Side-chain replacements in an antibody Fv against a DUF2795 protein

The target is a DUF2795 domain-containing protein from Burkholderiaceae.

Target sequence: MPSTPAPAAGSSGQRPPNDAALDALKQRVQQAIDDVSYPARRDTLIDSAREHDAPADVVDALRTLPDESFGSFNEVSASIAAHA

Starting Fv, with each chain numbered sequentially: VH: EVQLVESGAEVKKPGASVKVSCKASGYTFTDSAIHWVRQAPGQRLEWMGWIYVKDGYTKYSQKFQDRVTITRDTSASTAYMELSSLRSEDTAIYYCARMRFEDPRLRGSDYPNGFDYWGQGTLVTVSS VL: QSALTQPASVSGSPGQSITISCTGTSSDVGLFDFVSWFQQHPGKAPKLMLYDVSNRPSGVSSRFSGSKSGNTASLTISGLQAEDEADYYCSSLTISSIYVFGGGTKLTVL

Predicted starting complex, target first:
């Protein structure tokens, strides 16, 4: 597990403490569901990730989503950020 | 040619309801969401909600969720927005706008992920 | 309703470049790359100029470009022309899975 340096205190361009981890998770989720047909419900996303043998943390991120319909990965990504 | 054509202007009294239609042509209607956005005179654009045409899924702005209903008729290629309990501050132009669903087969092509086509707008005037 | 912050007005001379800012929060502009920009001439519907921060739809001039840093997205118009005079709006998807718009910027070409 790579260590992540703390953001520099008070400097411009500073990111919230877990932006890099969230970005990495979003990217890994995107790869796991990159062939999904939209619109897609949560269970469709989970099924796609499992069919791609996605790691448990990717599947868990999708399990935390509300049971909504999503029209694009942008919308999935927003929901991951809200619930991950 | 993609077009969204909205119904004509409406004049309503406070407390009434209005239902605006948005007829789509030139593309596969079920491949998109239809969003509703209003603009009071001289004011900003204000997002109201959407419907996913294919499965009927809707989401509403918290501000409007008690008064707005968005529906569609896929056989008529038409979306509808109904706003109830009208007040004078609901006087605005109401736009429908298309957002296509992401298609993984079209990545890297000219397939905008945004509100790429808009209706001409429907003026709703609420006056006593 | 939360709104993205835009300057009320911006002006420039023909041939110059101008930039319009769109400042949100770490829950919208800062969190995602889902900023769009719209041009609205008087009496007309908005027209999509940019999506996903910097992507231009087919038919939009390369004079329009977009960028983002932190919680602020920017629309830059180079080689300013009279027909660029319009209202400009940004929008973003938010962490609440809804869309919000900026307050709008009136661009005057002098």

All structures and outcomes here come from computation, and none has been measured at the bench.

The first design replaces heavy-chain Arg105 with Glu and scores about level with the starting Fv, which remains the incumbent. Although this position lies in CDR-H3, neither side chain makes a lasting contact with the target, which probably explains why reversing the charge matters so little.

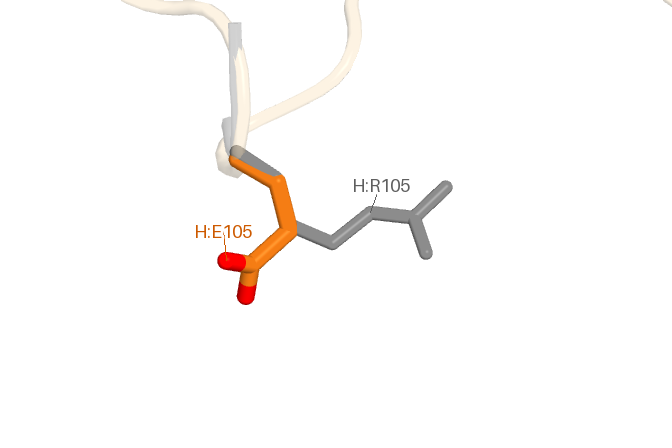
Heavy-chain Arg105 to Glu, with the old side chain gray and the new one orange; target residues, blue in these close-ups, are too distant to appear here. Throughout, dashed lines are the polar contacts of just the one model drawn; the text follows the consensus of the predictions, so the two can differ.

With heavy-chain Phe101 to Leu, also in CDR-H3, the modelled interaction gets much weaker. Leu rests on target Tyr38, Pro39 and Gly71 just as Phe does. The design even adds a backbone hydrogen bond between heavy-chain Glu102 and target Tyr38, and packing of heavy-chain Pro104 on target Val36. The contacts alone do not explain the loss, though a flat ring may fit against tyrosine and proline better than a branched side chain.

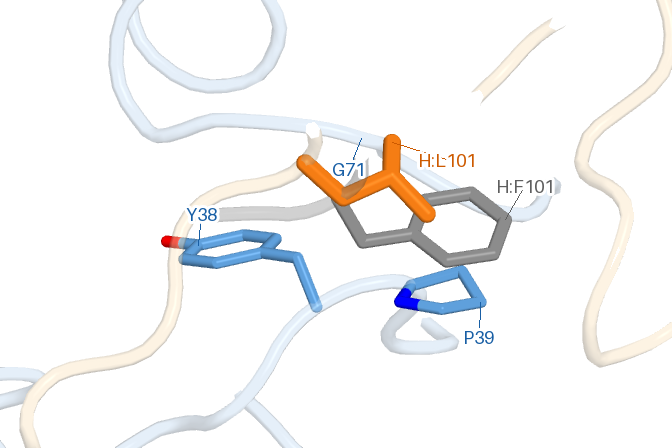
Heavy-chain Phe101 to Leu, with target Tyr38, Pro39 and Gly71.

Heavy-chain Tyr52 to Glu, in CDR-H2, gives a far poorer predicted binder. Tyr lies across target Pro39, Ser69, Phe70 and Gly71, and hydrogen-bonds to Glu75 and the Gly71 backbone. Glu keeps only the packing on Pro39 and Ser69. Hydrogen bonds from heavy-chain Asp55 to target Ser69 and from light-chain Asp52 to target Asn74 also disappear. The site seems to need the combination of a broad ring and a hydroxyl.

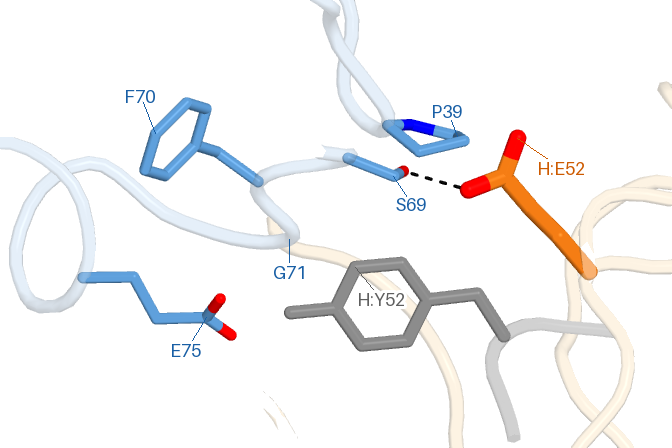
Heavy-chain Tyr52 to Glu, with target Pro39, Ser69, Phe70, Gly71 and Glu75.

Nearby, heavy-chain Asp55 to Tyr scores far below the incumbent. Asp hydrogen-bonds to target Ser69, whereas the Tyr design cannot be placed reliably on the target, so its contacts are unknown. Trading a short hydrogen-bond acceptor for a large ring may both remove that bond and crowd the loop.

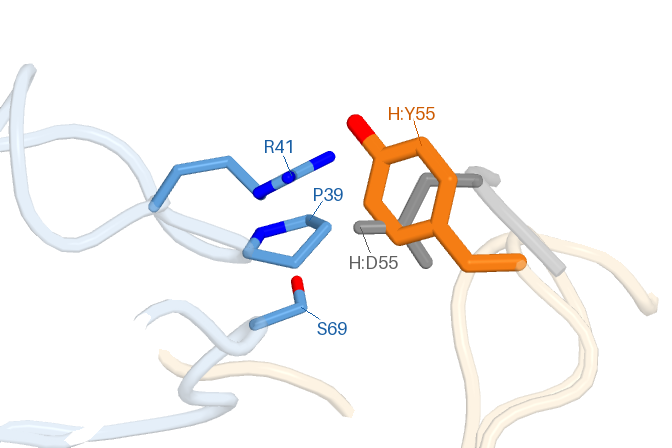
Heavy-chain Asp55 to Tyr, with target Pro39, Arg41 and Ser69.

Heavy-chain Phe101 to Trp makes the modelled interaction much weaker. No trustworthy arrangement of the complex emerges to compare with the packing of Phe on target Tyr38, Pro39 and Gly71. Taken with the Leu result, this suggests a site particular about shape, where being hydrophobic or aromatic is not enough.

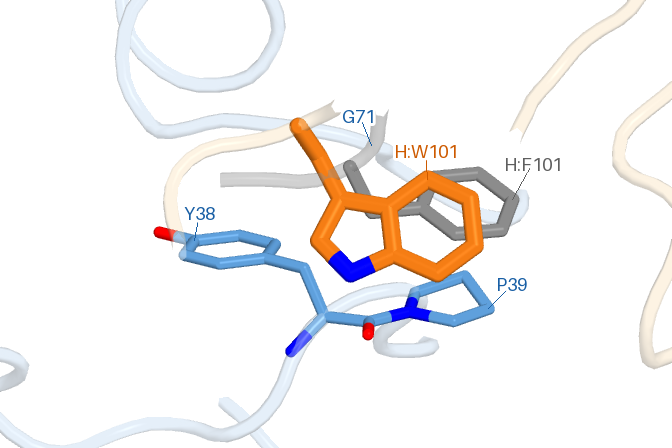
Heavy-chain Phe101 to Trp, laid onto the incumbent's pose, with target Tyr38, Pro39 and Gly71.

In CDR-L3, light-chain Tyr99 to Val yields a much poorer predicted binder. Tyr only grazes target Glu75, and the Val design has no dependable pose. So faint a contact hardly accounts for the result; the ring may instead support the surrounding antibody loops.

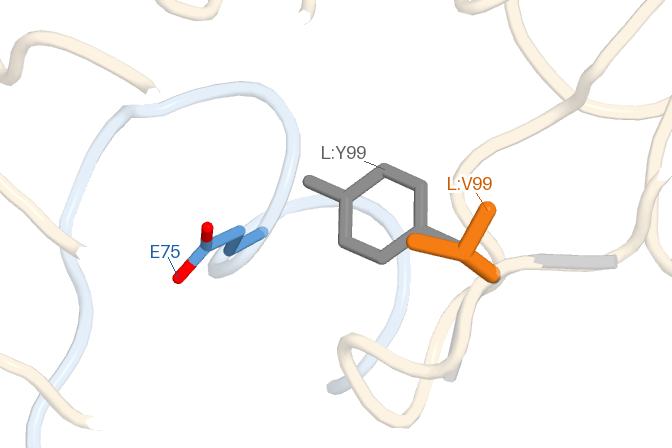
Light-chain Tyr99 to Val, laid onto the incumbent's pose, with target Glu75.

Light-chain Leu93 to Val, in the same loop, also scores far below the incumbent. Leu sits against Asn74, Glu75 and Ala78 on a target helix, but with Val the docking becomes uncertain. Val is shorter and branches closer to the backbone, so it plausibly cannot reach the same surface.

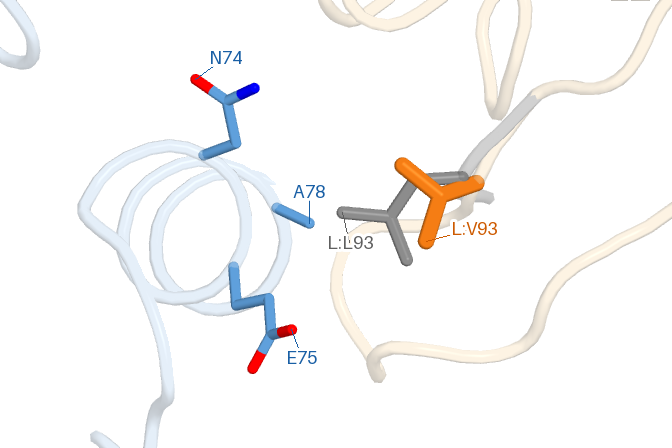
Light-chain Leu93 to Val, laid onto the incumbent's pose, with target Asn74, Glu75 and Ala78.

When light-chain Phe34 in CDR-L1 becomes Trp, the modelled interaction gets far weaker. Phe packs on target Asn74; Trp does so too, hydrogen-bonds to it, and extends to Ser77 and Ala78. Light-chain Phe32 also picks up target Lys26 and Ser77. However, light-chain Asp52 loses its hydrogen bond to target Asn74, and light-chain Leu93 comes off target Ala78. The larger ring appears to make its contacts at its neighbours' expense.

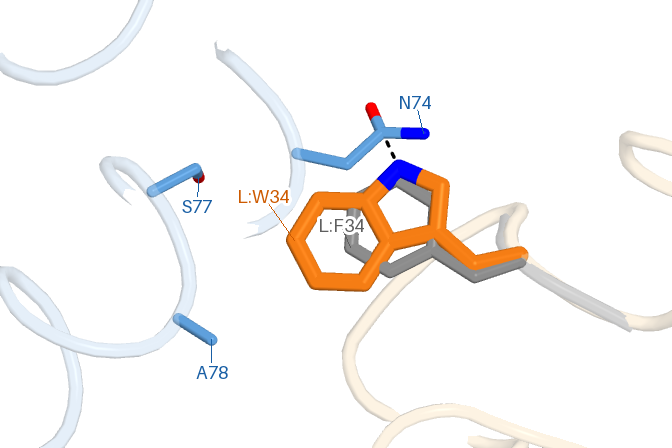
Light-chain Phe34 to Trp, with the earlier binder laid onto the new pose beside target Asn74, Ser77 and Ala78.

Heavy-chain Arg107 to His is a far poorer predicted binder than the incumbent. Arg reaches from CDR-H3 to hydrogen-bond with the backbone of target Asp34, and the His design finds no convincing placement. Being shorter and mostly uncharged, His is probably a poor substitute for that long donor.

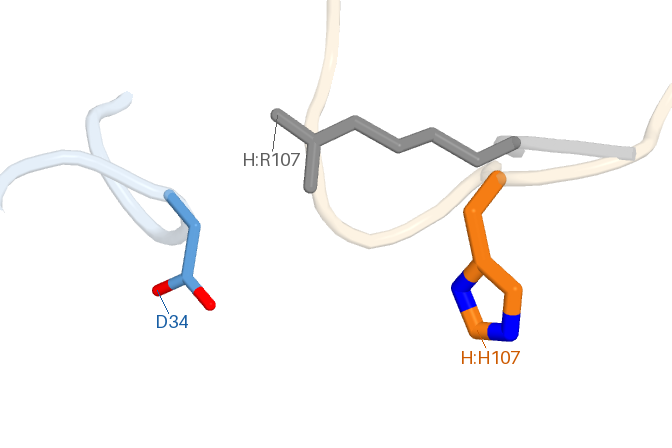
Heavy-chain Arg107 to His, laid onto the incumbent's pose, with target Asp34.

Light-chain Phe32 to Leu, in CDR-L1, scores above the starting Fv and becomes the incumbent. Phe packs on target Ala78 and Ala81, while Leu keeps only Ala78. No added contact explains the gain, but a smaller hydrophobic side chain may settle more comfortably against this alanine-rich helix. The following designs carry Leu32.

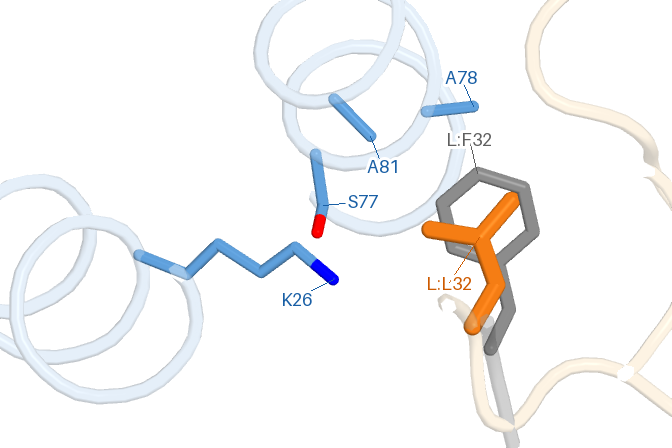
Light-chain Phe32 to Leu, with target Lys26, Ser77, Ala78 and Ala81.

On this background, heavy-chain Tyr52 to Arg makes the modelled interaction far weaker. The complex is too uncertain to show what replaces the packing and hydrogen bonding of Tyr. A positive charge might look attractive beside target Glu75, but flexible side chains of either charge have now fared badly, which points again to the ring and its hydroxyl.

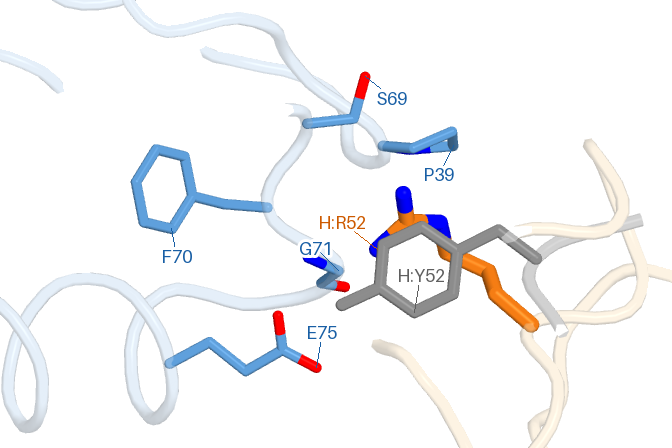
Heavy-chain Tyr52 to Arg, with target Pro39, Ser69, Phe70, Gly71 and Glu75.

Heavy-chain Tyr57 to His, in CDR-H2, scores below the incumbent. Here Tyr packs on target Glu68 and Ser69 and hydrogen-bonds to Glu68; His retains only the Ser69 packing. The smaller ring apparently falls short of the glutamate, and a new contact between heavy-chain Pro104 and target Val36 does not make up for it.

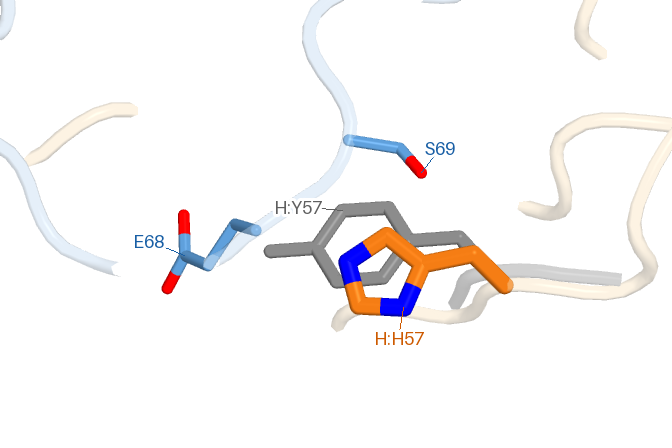
Heavy-chain Tyr57 to His, with target Glu68 and Ser69.

Heavy-chain Phe101 to Leu, now alongside light-chain Leu32, gives a poorer predicted binder, though the drop is less severe than before. Leu again covers target Tyr38, Pro39 and Gly71. The extra contacts of heavy-chain Glu102 and Pro104 return, and heavy-chain Asp55 now touches target Pro39. Phe is thus preferred on both backgrounds, presumably for its closer fit.

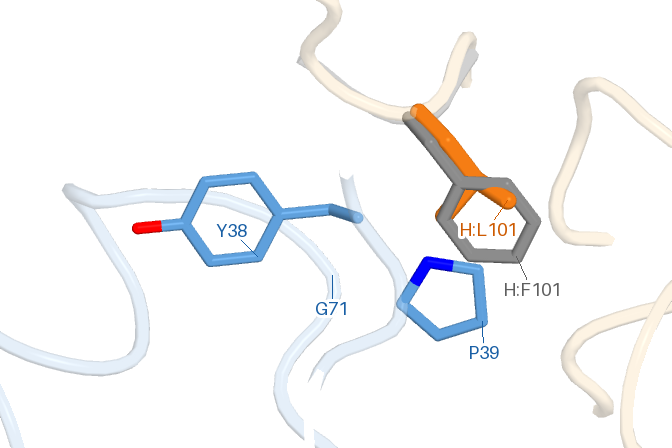
Heavy-chain Phe101 to Leu on the light-chain Leu32 background, with target Tyr38, Pro39 and Gly71.

With light-chain Phe34 to Asn, the modelled interaction gets stronger, and this design takes over as the incumbent. Phe had been packing on target Asn74 and Ser77, whereas Asn touches only Asn74. The gains come elsewhere: heavy-chain Tyr52 hydrogen-bonds to the backbone of target Ser69, heavy-chain Pro104 packs on target Val36, and light-chain Leu31 meets target Leu22. Given the Trp result, a reasonable inference is that less bulk here lets the whole Fv seat better. Asn34 is carried forward with Leu32.

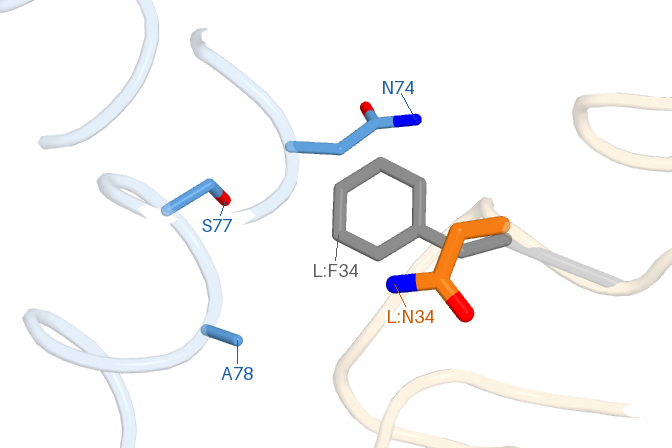
Light-chain Phe34 to Asn, with target Asn74, Ser77 and Ala78.

Heavy-chain Asn113 to Asp, in CDR-H3, scores far below the new incumbent. Asn only brushes target Ser72 and Asn74, and the Asp design has no reliable pose. Since the shape hardly changes, the likely cost is the negative charge or the lost amide donor, possibly felt within the antibody itself.

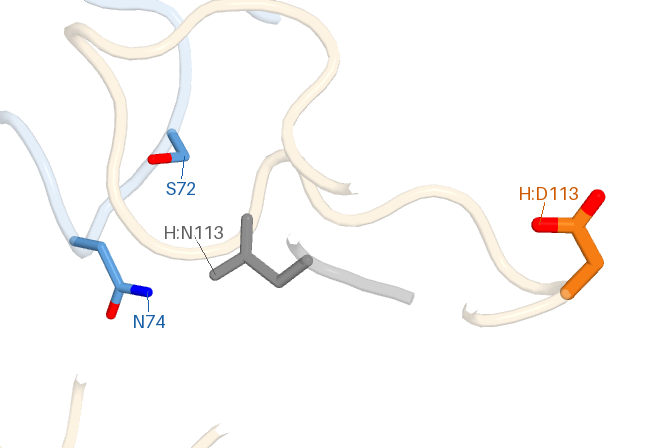
Heavy-chain Asn113 to Asp, laid onto the incumbent's pose, with target Ser72 and Asn74.

Light-chain Ile95 to Ala, in CDR-L3, produces a poorer predicted binder. Ile spans target Ala81 and Ala82, but Ala reaches only Ala82. Light-chain Tyr99 gains a hydrogen bond to target Glu75, yet the contacts that arrived with light-chain Asn34 all vanish. The bulk of Ile seems to help hold the Fv in position on the helix.

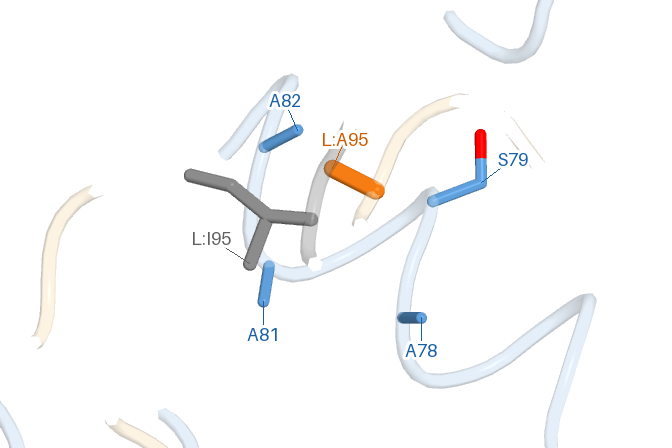
Light-chain Ile95 to Ala, with target Ala78, Ser79, Ala81 and Ala82.

After light-chain Gly30 to Tyr, in CDR-L1, the modelled interaction is much weaker. Gly makes only glancing contact with target Asp19, and the placement of the Tyr design is unresolved. There may be no room for a ring, or the loop may depend on the backbone freedom of glycine.

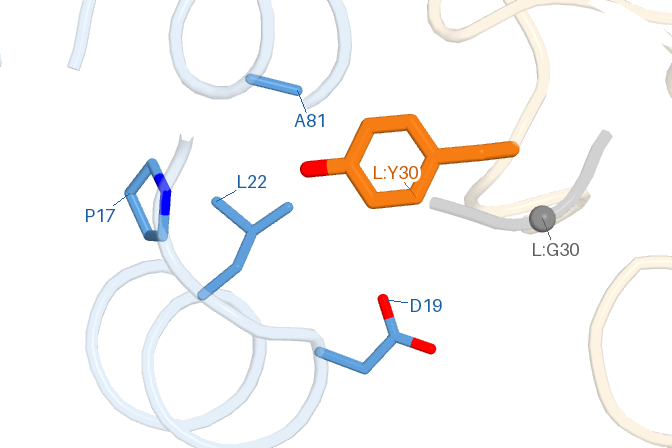
Light-chain Gly30 to Tyr, laid onto the incumbent's pose, with target Pro17, Asp19, Leu22 and Ala81.

Heavy-chain Lys54 to Phe, in CDR-H2, scores below the incumbent. Both side chains pack on target Pro39, but with Phe the hydrogen bond from heavy-chain Tyr52 to the target Ser69 backbone is lost. The rigid ring may disturb its neighbour, and it also removes a positive charge near an acidic stretch of the target.

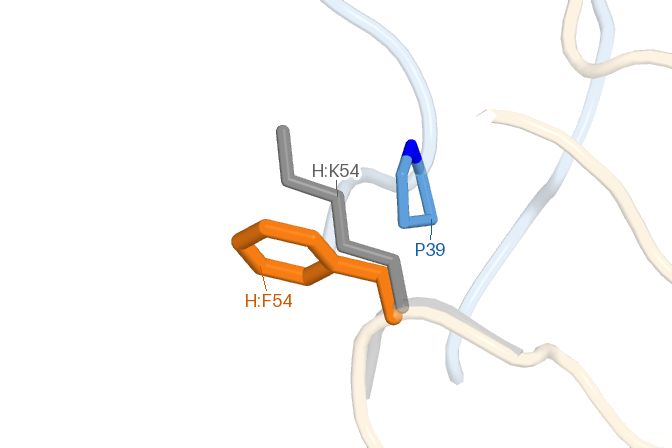
Heavy-chain Lys54 to Phe, with target Pro39.

The best design overall combines light-chain Phe32 to Leu and Phe34 to Asn with an unchanged heavy chain. It is a far better predicted binder than the starting Fv, and its interface is modelled with confidence.

Final sequence: VH: EVQLVESGAEVKKPGASVKVSCKASGYTFTDSAIHWVRQAPGQRLEWMGWIYVKDGYTKYSQKFQDRVTITRDTSASTAYMELSSLRSEDTAIYYCARMRFEDPRLRGSDYPNGFDYWGQGTLVTVSS VL: QSALTQPASVSGSPGQSITISCTGTSSDVGLLDNVSWFQQHPGKAPKLMLYDVSNRPSGVSSRFSGSKSGNTASLTISGLQAEDEADYYCSSLTISSIYVFGGGTKLTVL

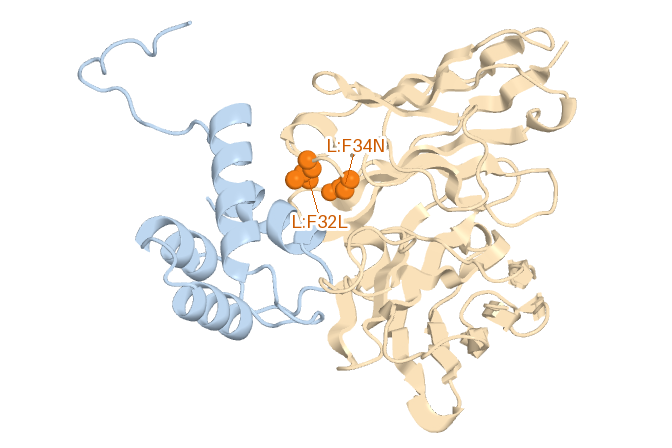
The final complex, with the target pale blue, the binder pale orange and the replaced side chains as orange spheres.

On the target's loops around Tyr38, Pro39 and Glu68 to Gly71, the predictions favor closely fitted aromatic rings: heavy-chain Tyr52, Tyr57 and Phe101. Around them they favor the short acceptor of heavy-chain Asp55, the long donor of heavy-chain Arg107, and Lys over Phe at heavy-chain 54. Heavy-chain Glu102 bonds to the target backbone and heavy-chain Lys59 pairs with target Glu68, though neither was varied.

On the target helix from Asn74 to Ala82, the predictions favor medium-sized aliphatic side chains, namely light-chain Leu32, Leu93 and Ile95, with a small polar Asn at light-chain 34. They argue against large rings at light-chain 30, 32 and 34, against shortening light-chain 93 or 95, and against charge at heavy-chain 52 or an acid at heavy-chain 113. Residues that scarcely meet the target, such as light-chain Tyr99, can still matter, and extra contacts are no guarantee of stronger predicted binding.